# Mutating a minibinder against a streptococcal PEGA domain-containing protein

The target is a PEGA domain-containing protein from Streptococcus.

Target sequence: MSEITVSRQTGLVGVLMKVNVYINGECVANLSKDETVTLPLPEGLDMVKLYVDQRGAFTRSKEVIVKAGQTAVIKASAMKTLLGIFGKILGIPYLSIEVTD

Starting binder sequence: QSEVEDILEESFAPLIDEVARDPGVSDEAKRLVDLAIETMAVKYRAAVAAGADPRDAAEEYRRELRRDIDRILRRQ

Modelled complex:
């Protein structure tokens, strides 16, 4: 059975709320702080599209491709350029995903 | 994660656990507490960047965070 690993490493960002994990558009997990899960891939697939958000979310991540056996690490990042300056004042982050072997 | 971030997480952990385990805390209050936590983290990082001792700064902002949490919970 093909699987991927998803690990939430968002530190103190949104720490009291869960992060939802979507595989090919379907929510398959809800992760608490620092939680790691192993998720099966749909039958016959060796890769999937994955994104994450938080409930009531302003911060849906960009989609990434995750292949069987890889790990998707969910991180919190600052907004870029202009909103990053604004976010520095308010501390508004966004979620991102790093894929590792 | 840097030692500076580890110190902050360790300092805030008891308060976070308290809120997370309290069934009387609404989802909206949790969102407000999450915002307060992020605000304190920004202040902490700025203080450490300006030369404050990380353990002293974490303790100071933990106390401020406690006050913010108390205000939020009284008004839910």
């Amino acid at each position: 059975m093909s699987e991927i690993t998803v690990s939430r490493q968002t530190g103190l960002v949104g720490v009291l709320m869960k992060v939802n994990v979507y595989i090919n558009g379907e929510c398959v997990a809800n992760l608490s702080k620092d939680e790691t899960v192993t998720l099966p891939l749909p039958e016959g697939l060796d890769m999937v599209k994955l994104y994450v958000d938080q409930r009531g979310a302003f911060t849906r991540s960009k989609e990434v491709i995750v292949k069987a056996g890889q790990t998707a690490v969910i991180k919190a990042s600052a907004m870029k350029t202009l909103l990053g300056i604004f976010g520095k004042i308010l501390g508004i982050p966004y979620l991102s995903i790093e894929v590792t072997d | 994660q840097s030692e500076v971030e580890d110190i902050l997480e360790e300092s805030f952990a008891p308060l976070i656990d308290e809120v997370a385990r309290d069934p009387g805390v609404s989802d909206e209050a949790k969102r407000l507490v999450d915002l307060a936590i992020e605000t304190m983290a920004v202040k902490y990082r700025a203080a450490v960047a300006a030369g404050a001792d990380p353990r002293d700064a974490a303790e100071e902002y933990r106390r401020e965070l406690r006050r913010d949490i108390d205000r939020i919970l009284r008004r839910q």

Every structure and binding outcome described here is a computed prediction, with no experimental measurement behind it.

Mutant 1. The starting binder, our first parent sequence, receives F12L and V42T. Binder F12, in helix 1, grazes target L12, while V42, in helix 2, has no consistent target contact. Together, the mutations are predicted to be neutral for binding, and the parent is kept. The new leucine rests against target L12 and T42 finds no partner, suggesting that binder position 12 does not need an aromatic ring.

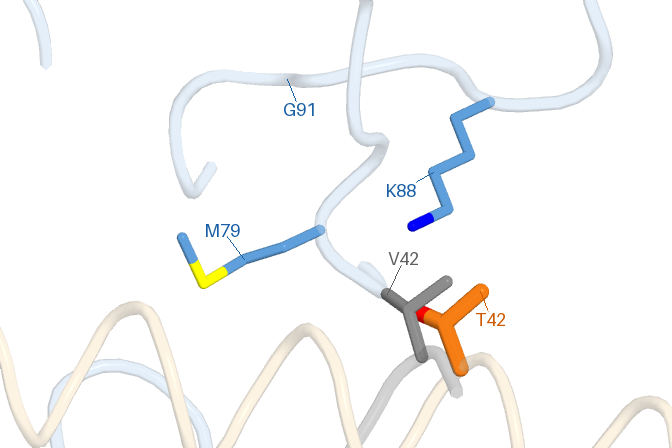
V42T is shown with target M79, K88 and G91, with the old side chain gray, the new one orange and target residues blue. Only one of the repeated predictions is pictured each time, with dashes for its possible hydrogen bonds; the text follows the consensus of the predictions, so the two can differ.

Mutant 2. L8M and I16P replace helix 1 residues that touch target L12 and V15, respectively. This variant is expected to lose much of its affinity, and no reliable bound arrangement emerges. Proline lacks a backbone amide hydrogen and may distort the helix, although L8M could also contribute.

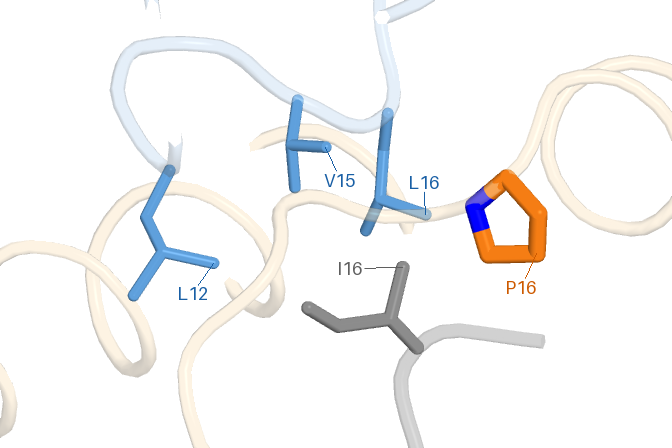
I16P is overlaid on the parent's pose, with target L12, V15 and L16.

Mutant 3. F12D puts aspartate where the binder's phenylalanine brushes target L12. The computed result is a large loss in affinity. The binder can no longer be placed with confidence, perhaps because a carboxylate beside the target's leucine gives up water without gaining a polar partner. Even a light contact can restrict the chemistry allowed.

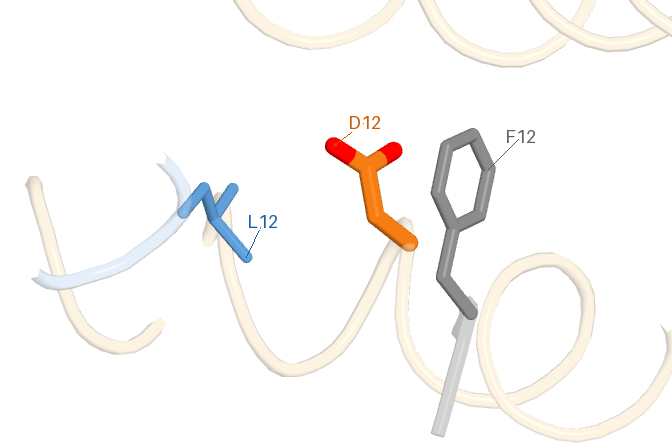
Binder mutation F12D is shown with target L12.

Mutant 4. L8V and F12Y alter two binder residues that meet target L12, the second only lightly. The variant's predicted affinity stays level with the parent sequence, which is retained. Both new side chains lie against that leucine, so this patch seems to accept several shapes of hydrophobic surface.

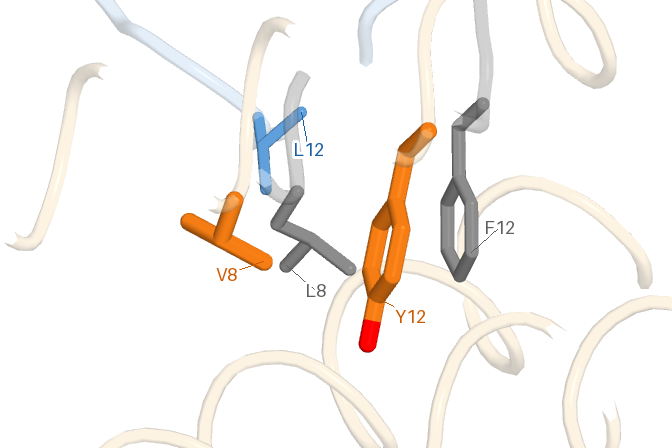
L8V and F12Y appear with target L12.

Mutant 5. L8V is now paired with I16T, changing the binder's contacts with target L12 and V15. In the prediction this is a neutral change for binding, and it is not adopted. Both contacts survive, but the binder shifts: its F12, K30 and I37 gain packing with target L12, M17 and L16, respectively, while its E9 loses a salt bridge to target K33. These gains and losses may cancel.

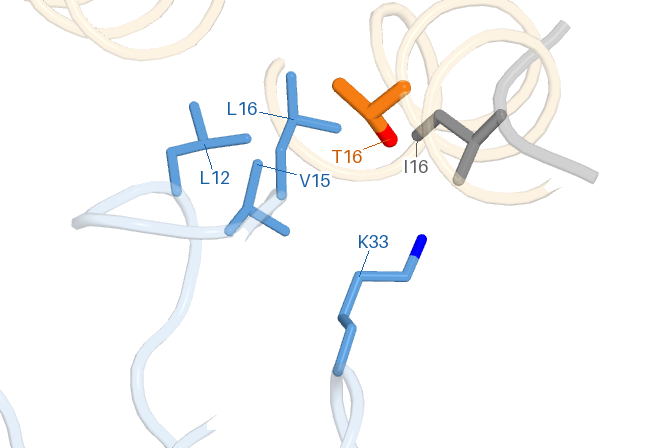
I16T is shown with target L12, V15, L16 and K33.

Mutant 6. K30V and I37V shorten helix 2 side chains that lean on target L16 and L12, respectively. The variant is predicted to lose affinity heavily, and its position on the target becomes uncertain. Valine may fall short of these leucines, and its branching near the backbone suits helices poorly. Neither mutation can be blamed separately.

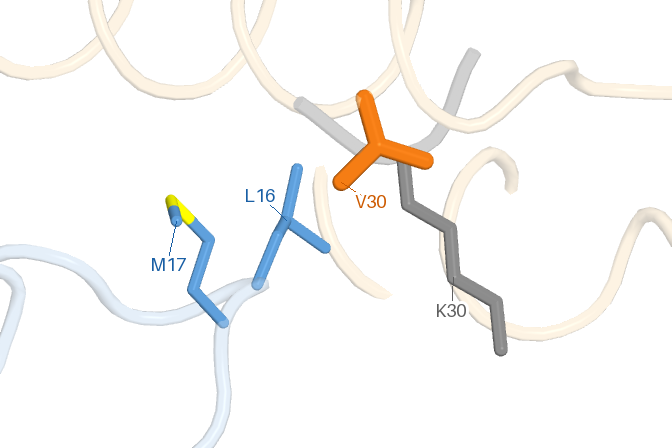
K30V appears with target L16 and M17.

Mutant 7. The mutations are A20M and D34K. Binder A20 skims target L16, while D34 sits against target G14 and L16 and hydrogen-bonds to the backbone of V15 and L16. The prediction reads as a large loss in affinity, with no dependable complex. Lysine's length and inability to accept hydrogen bonds probably make it a poor fit for this loop, and methionine may add crowding.

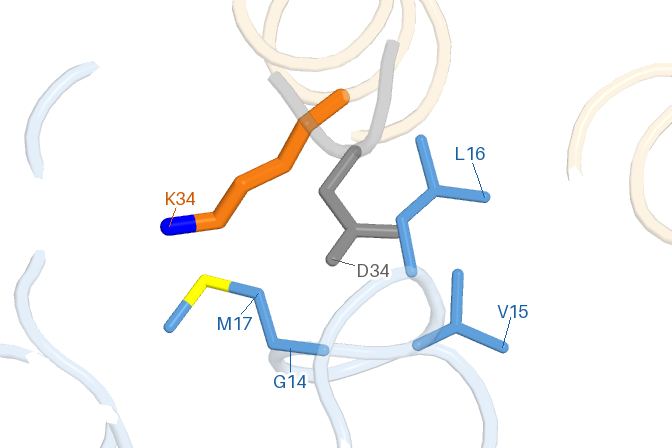
D34K is shown with target G14, V15, L16 and M17.

Mutant 8. K30L alone replaces the binder lysine lying against target L16. Modelled affinity sinks below that of the parent sequence. Yet L30 still meets target L16, and binder I37 now joins it there. The contacts do not explain the loss, a reminder that extra hydrophobic packing need not make a better design.

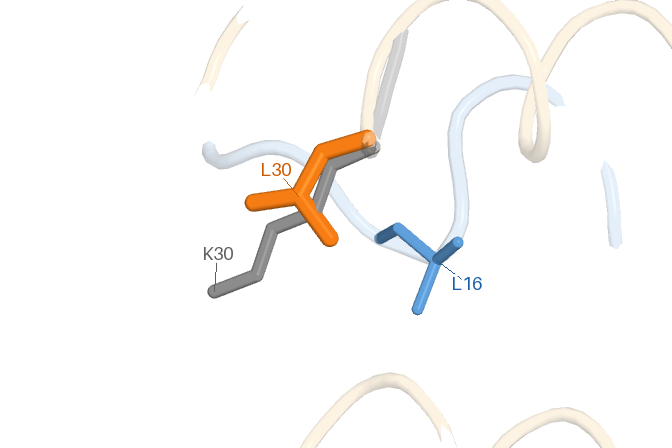
K30L appears with target L16, with the parent binder overlaid on the new pose.

Mutant 9. E9W replaces a helix 1 glutamate that touches target L12 and forms a salt bridge with target K33. In this binder, the mutation is a predicted setback for binding. Tryptophan contacts both residues but carries no charge, and its broad surface apparently cannot make up for the missing ion pair.

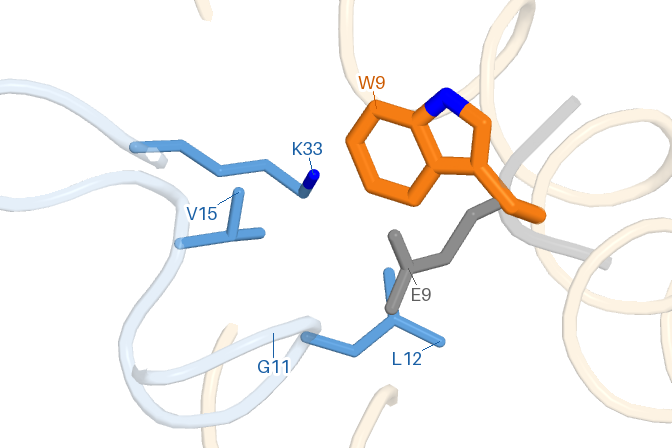
E9W is shown with target G11, L12, V15 and K33.

Mutant 10. L8Q and I16M change the helix 1 partners of target L12 and V15. This variant is expected to lose a great deal of affinity, and it has no trustworthy docked structure. Polar glutamine may weaken the hydrophobic patch, or the longer methionine may fit poorly; the pair leaves both possibilities open.

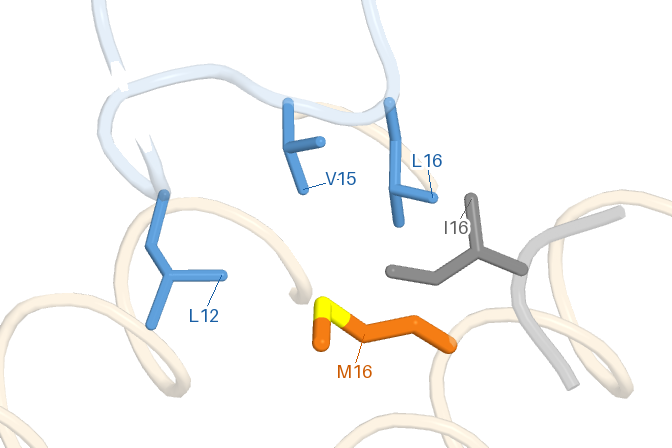
I16M appears with target L12, V15 and L16.

Mutant 11. A20G trims the binder alanine that grazes target L16, and D34N changes the aspartate that hydrogen-bonds to the target's loop backbone. The calculation points to a gain in affinity, and this becomes the parent sequence. N34 keeps the packing with target G14 and L16 and the hydrogen bonds to V15 and L16. Binder G20 remains marginal, while D27 adds packing against target R55. A neutral amide may be cheaper to bury than a carboxylate of the same size, though A20G could share the credit.

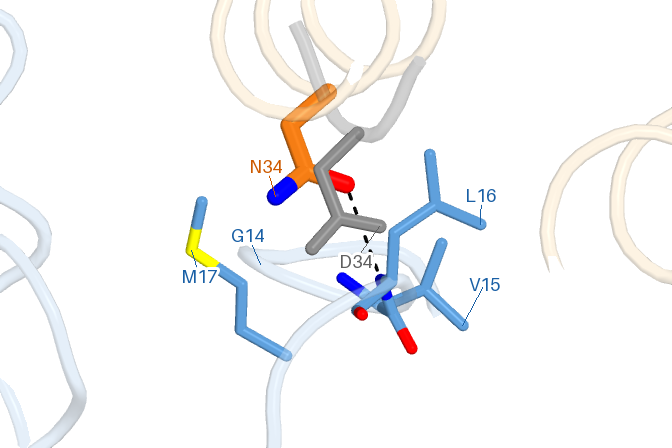
D34N is shown with target G14, V15, L16 and M17.

Mutant 12. I16K and V42E add charges to the new parent, where I16 touches target V15 and V42 has no regular partner. Predicted affinity sinks far below that of the parent sequence, and the binding mode is unresolved. Lysine against a hydrophobic loop is the likelier cause, although V42E is not tested alone.

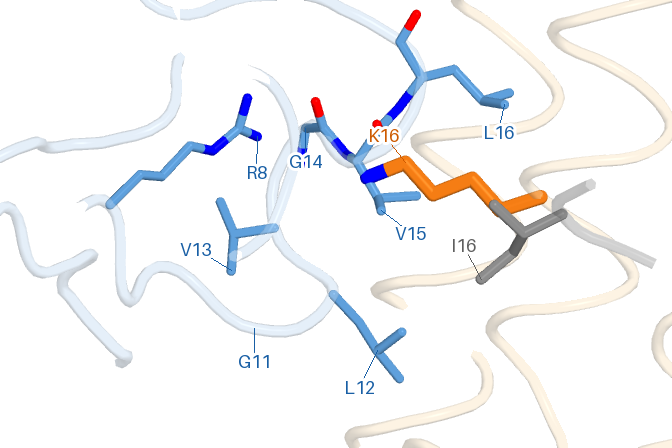
I16K is overlaid on the parent's pose, with target R8 and the loop from G11 to L16.

Mutant 13. I16L comes with E38T. Binder I16 contacts target V15, while E38, in helix 2, contacts target V13 and hydrogen-bonds to the G14 backbone. The pair is computed to be neutral for binding, so the parent stands. The new leucine only skims target L12, V15 and L16, and T38 meets target G91 and P93. Binder T39 gains a hydrogen bond to the target's G91 backbone, while target L16 exchanges binder V19 and K30 for I37. The rearranged contacts seem about as useful as the old ones.

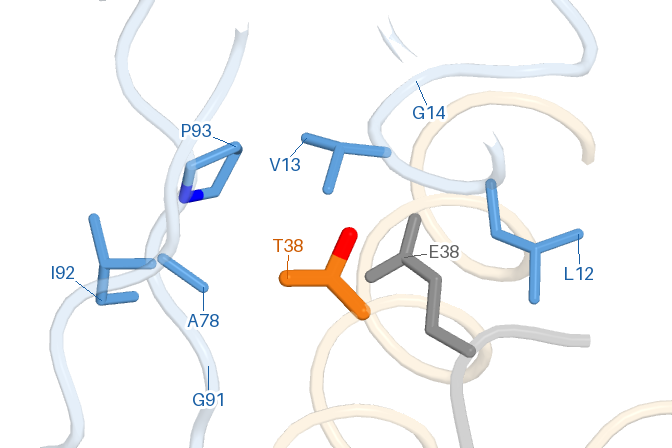
E38T appears with target L12, V13, G14, A78, G91, I92 and P93.

Mutant 14. V4P, in helix 1, and A50G, in helix 2, change residues without lasting target contacts. The variant is expected to keep the affinity of the parent sequence and is not carried forward. Neither new residue engages the target. Proline and glycine often weaken helices, but may be tolerated here because they lie outside the interface, with P4 near the chain's start.

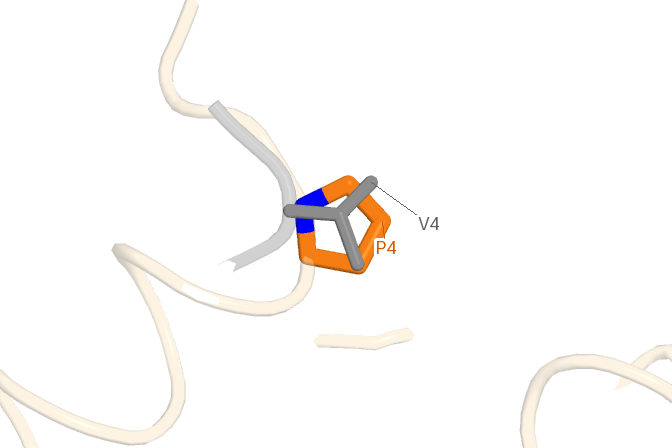
V4P is shown with no target residue close enough to draw.

Mutant 15. D27Q and I37K both fall in helix 2. Binder D27 touches and forms a salt bridge with target R55, and I37 rests on target L12. The prediction is a steep loss in affinity, with no convincing placement of the binder. Removing a charge pair and pushing a new charge against leucine could each be costly.

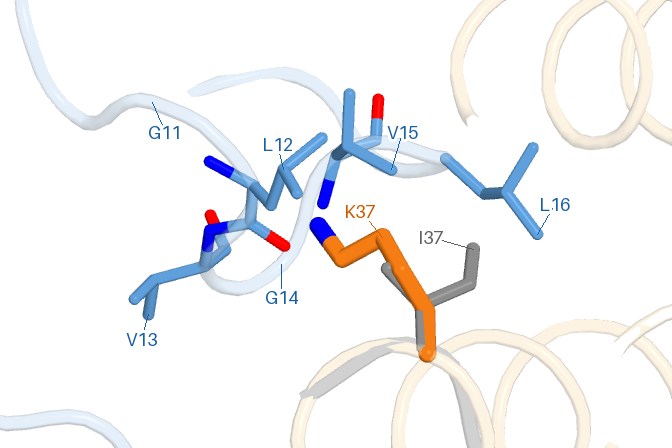
I37K is overlaid on the parent's pose, with the target loop from G11 to L16.

Mutant 16. G20K and N34F enlarge the binder glycine beside target L16 and the asparagine that holds the target's V15 and L16 backbone. Computed affinity falls far below that of the parent sequence, and the complex is too uncertain to interpret. Phenylalanine cannot make asparagine's side-chain hydrogen bonds, and either larger residue may crowd the loop.

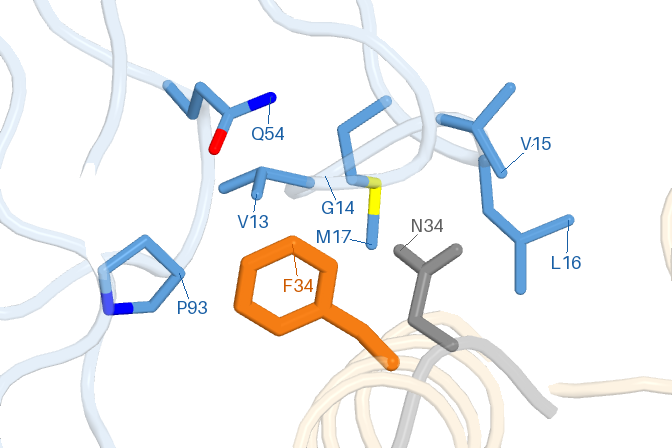
N34F appears with target V13 through M17, Q54 and P93.

Mutant 17. N34E and I37Y replace that same backbone-binding asparagine and the binder isoleucine against target L12. Together they are a major setback for predicted binding, leaving no well-defined bound structure. Glutamate's extra carbon may misplace its hydrogen-bonding group; charge alone is a weak explanation, since aspartate makes these bonds. Tyrosine may also be too bulky.

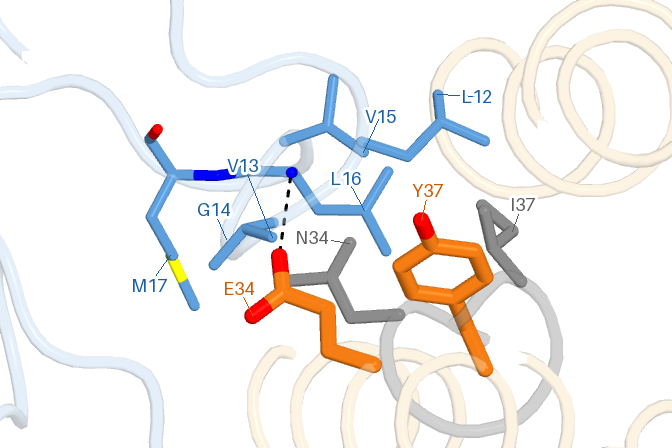
N34E and I37Y are shown with target L12 through M17.

Mutant 18. R31I and L32K alter neighbours in helix 2, where R31 touches target M17 and L32 has no stable target contact. The variant is predicted to gain affinity and becomes the parent sequence. I31 settles against target R55 and G56, while K32 stays unengaged. Binder D27 and K30 gain contact with target M17, and L35 with target G91, though E38 loses its hydrogen bond to target G14. Isoleucine plausibly suits the surroundings of positively charged R55 better than another arginine does, but its effect is not separated from that of L32K.

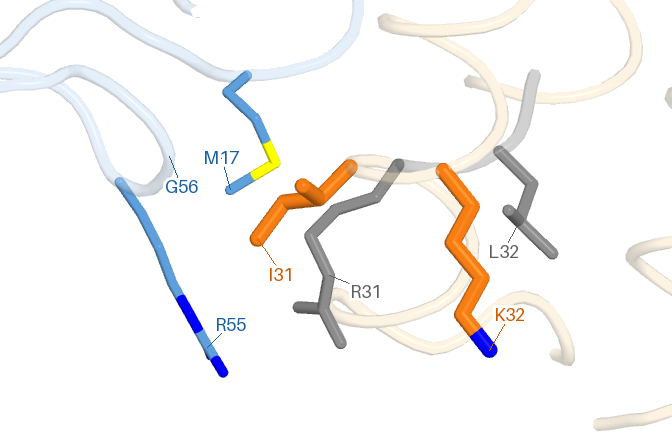
R31I and L32K appear with target M17, R55 and G56.

Mutant 19. L35G removes a helix 2 side chain that lies against target G91 and I92. Predicted affinity rises above that of the parent sequence, and the mutation is kept. G35 makes no persistent target contact, so its contacts do not explain the gain. Removing bulk might let the helix seat more comfortably.

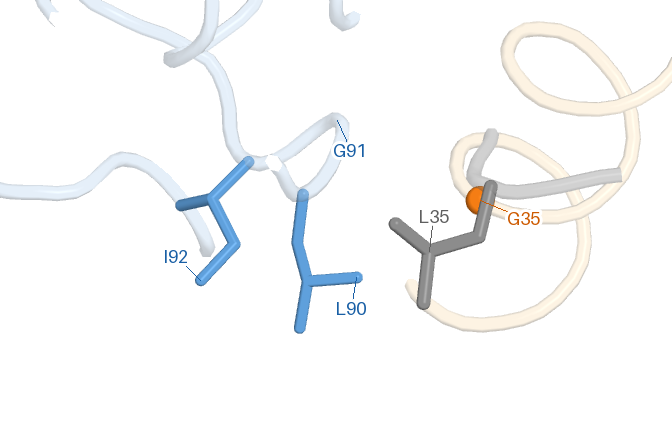
L35G is shown with target L90, G91 and I92.

Mutant 19 is the best design overall, carrying A20G, R31I, L32K, D34N and L35G. Its predicted binding is far better than the starting binder's, and its interface is modelled with confidence.

Final binder sequence: QSEVEDILEESFAPLIDEVGRDPGVSDEAKIKVNGAIETMAVKYRAAVAAGADPRDAAEEYRRELRRDIDRILRRQ

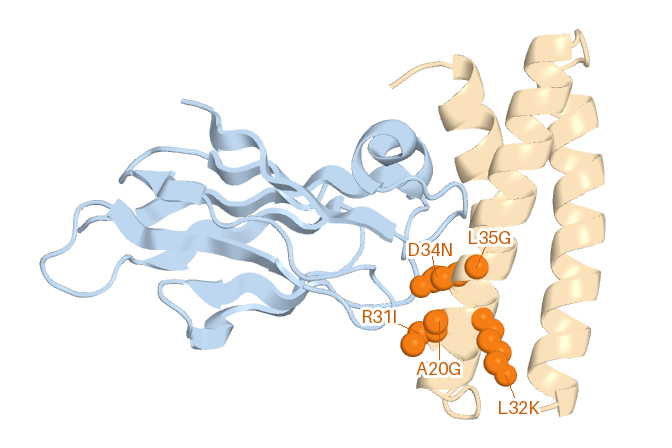
The final complex has the target in pale blue and the binder in pale orange, with side chains that differ from the start as orange spheres.

The predictions favor a binder that surrounds the target's G11 to M17 loop with nonpolar surface. Binder L8 and I37 meet target L12, I16 meets target V15, and V19, K30 and V33 meet target L16. Helix 1 allows some variety: in paired mutations, valine at 8, leucine or tyrosine at 12, and threonine or leucine at 16 are tolerated. Position 34 anchors the loop's backbone and favors a short hydrogen-bonding side chain, asparagine in the best design.

Around this core, the predictions favor complementary charges, with binder E9 facing target K33, and D27 and E28 facing target R55. The best design also places hydrophobic I31 against target M17, R55 and G56, rests E38 on target A78 and G91, and has glycine at 20 and 35.

Single mutations argue against aspartate at binder position 12, tryptophan at 9 and leucine at 30 or 35. Less directly, paired mutations warn against proline or lysine at 16, long or bulky residues at 20 and 34, and replacing I37.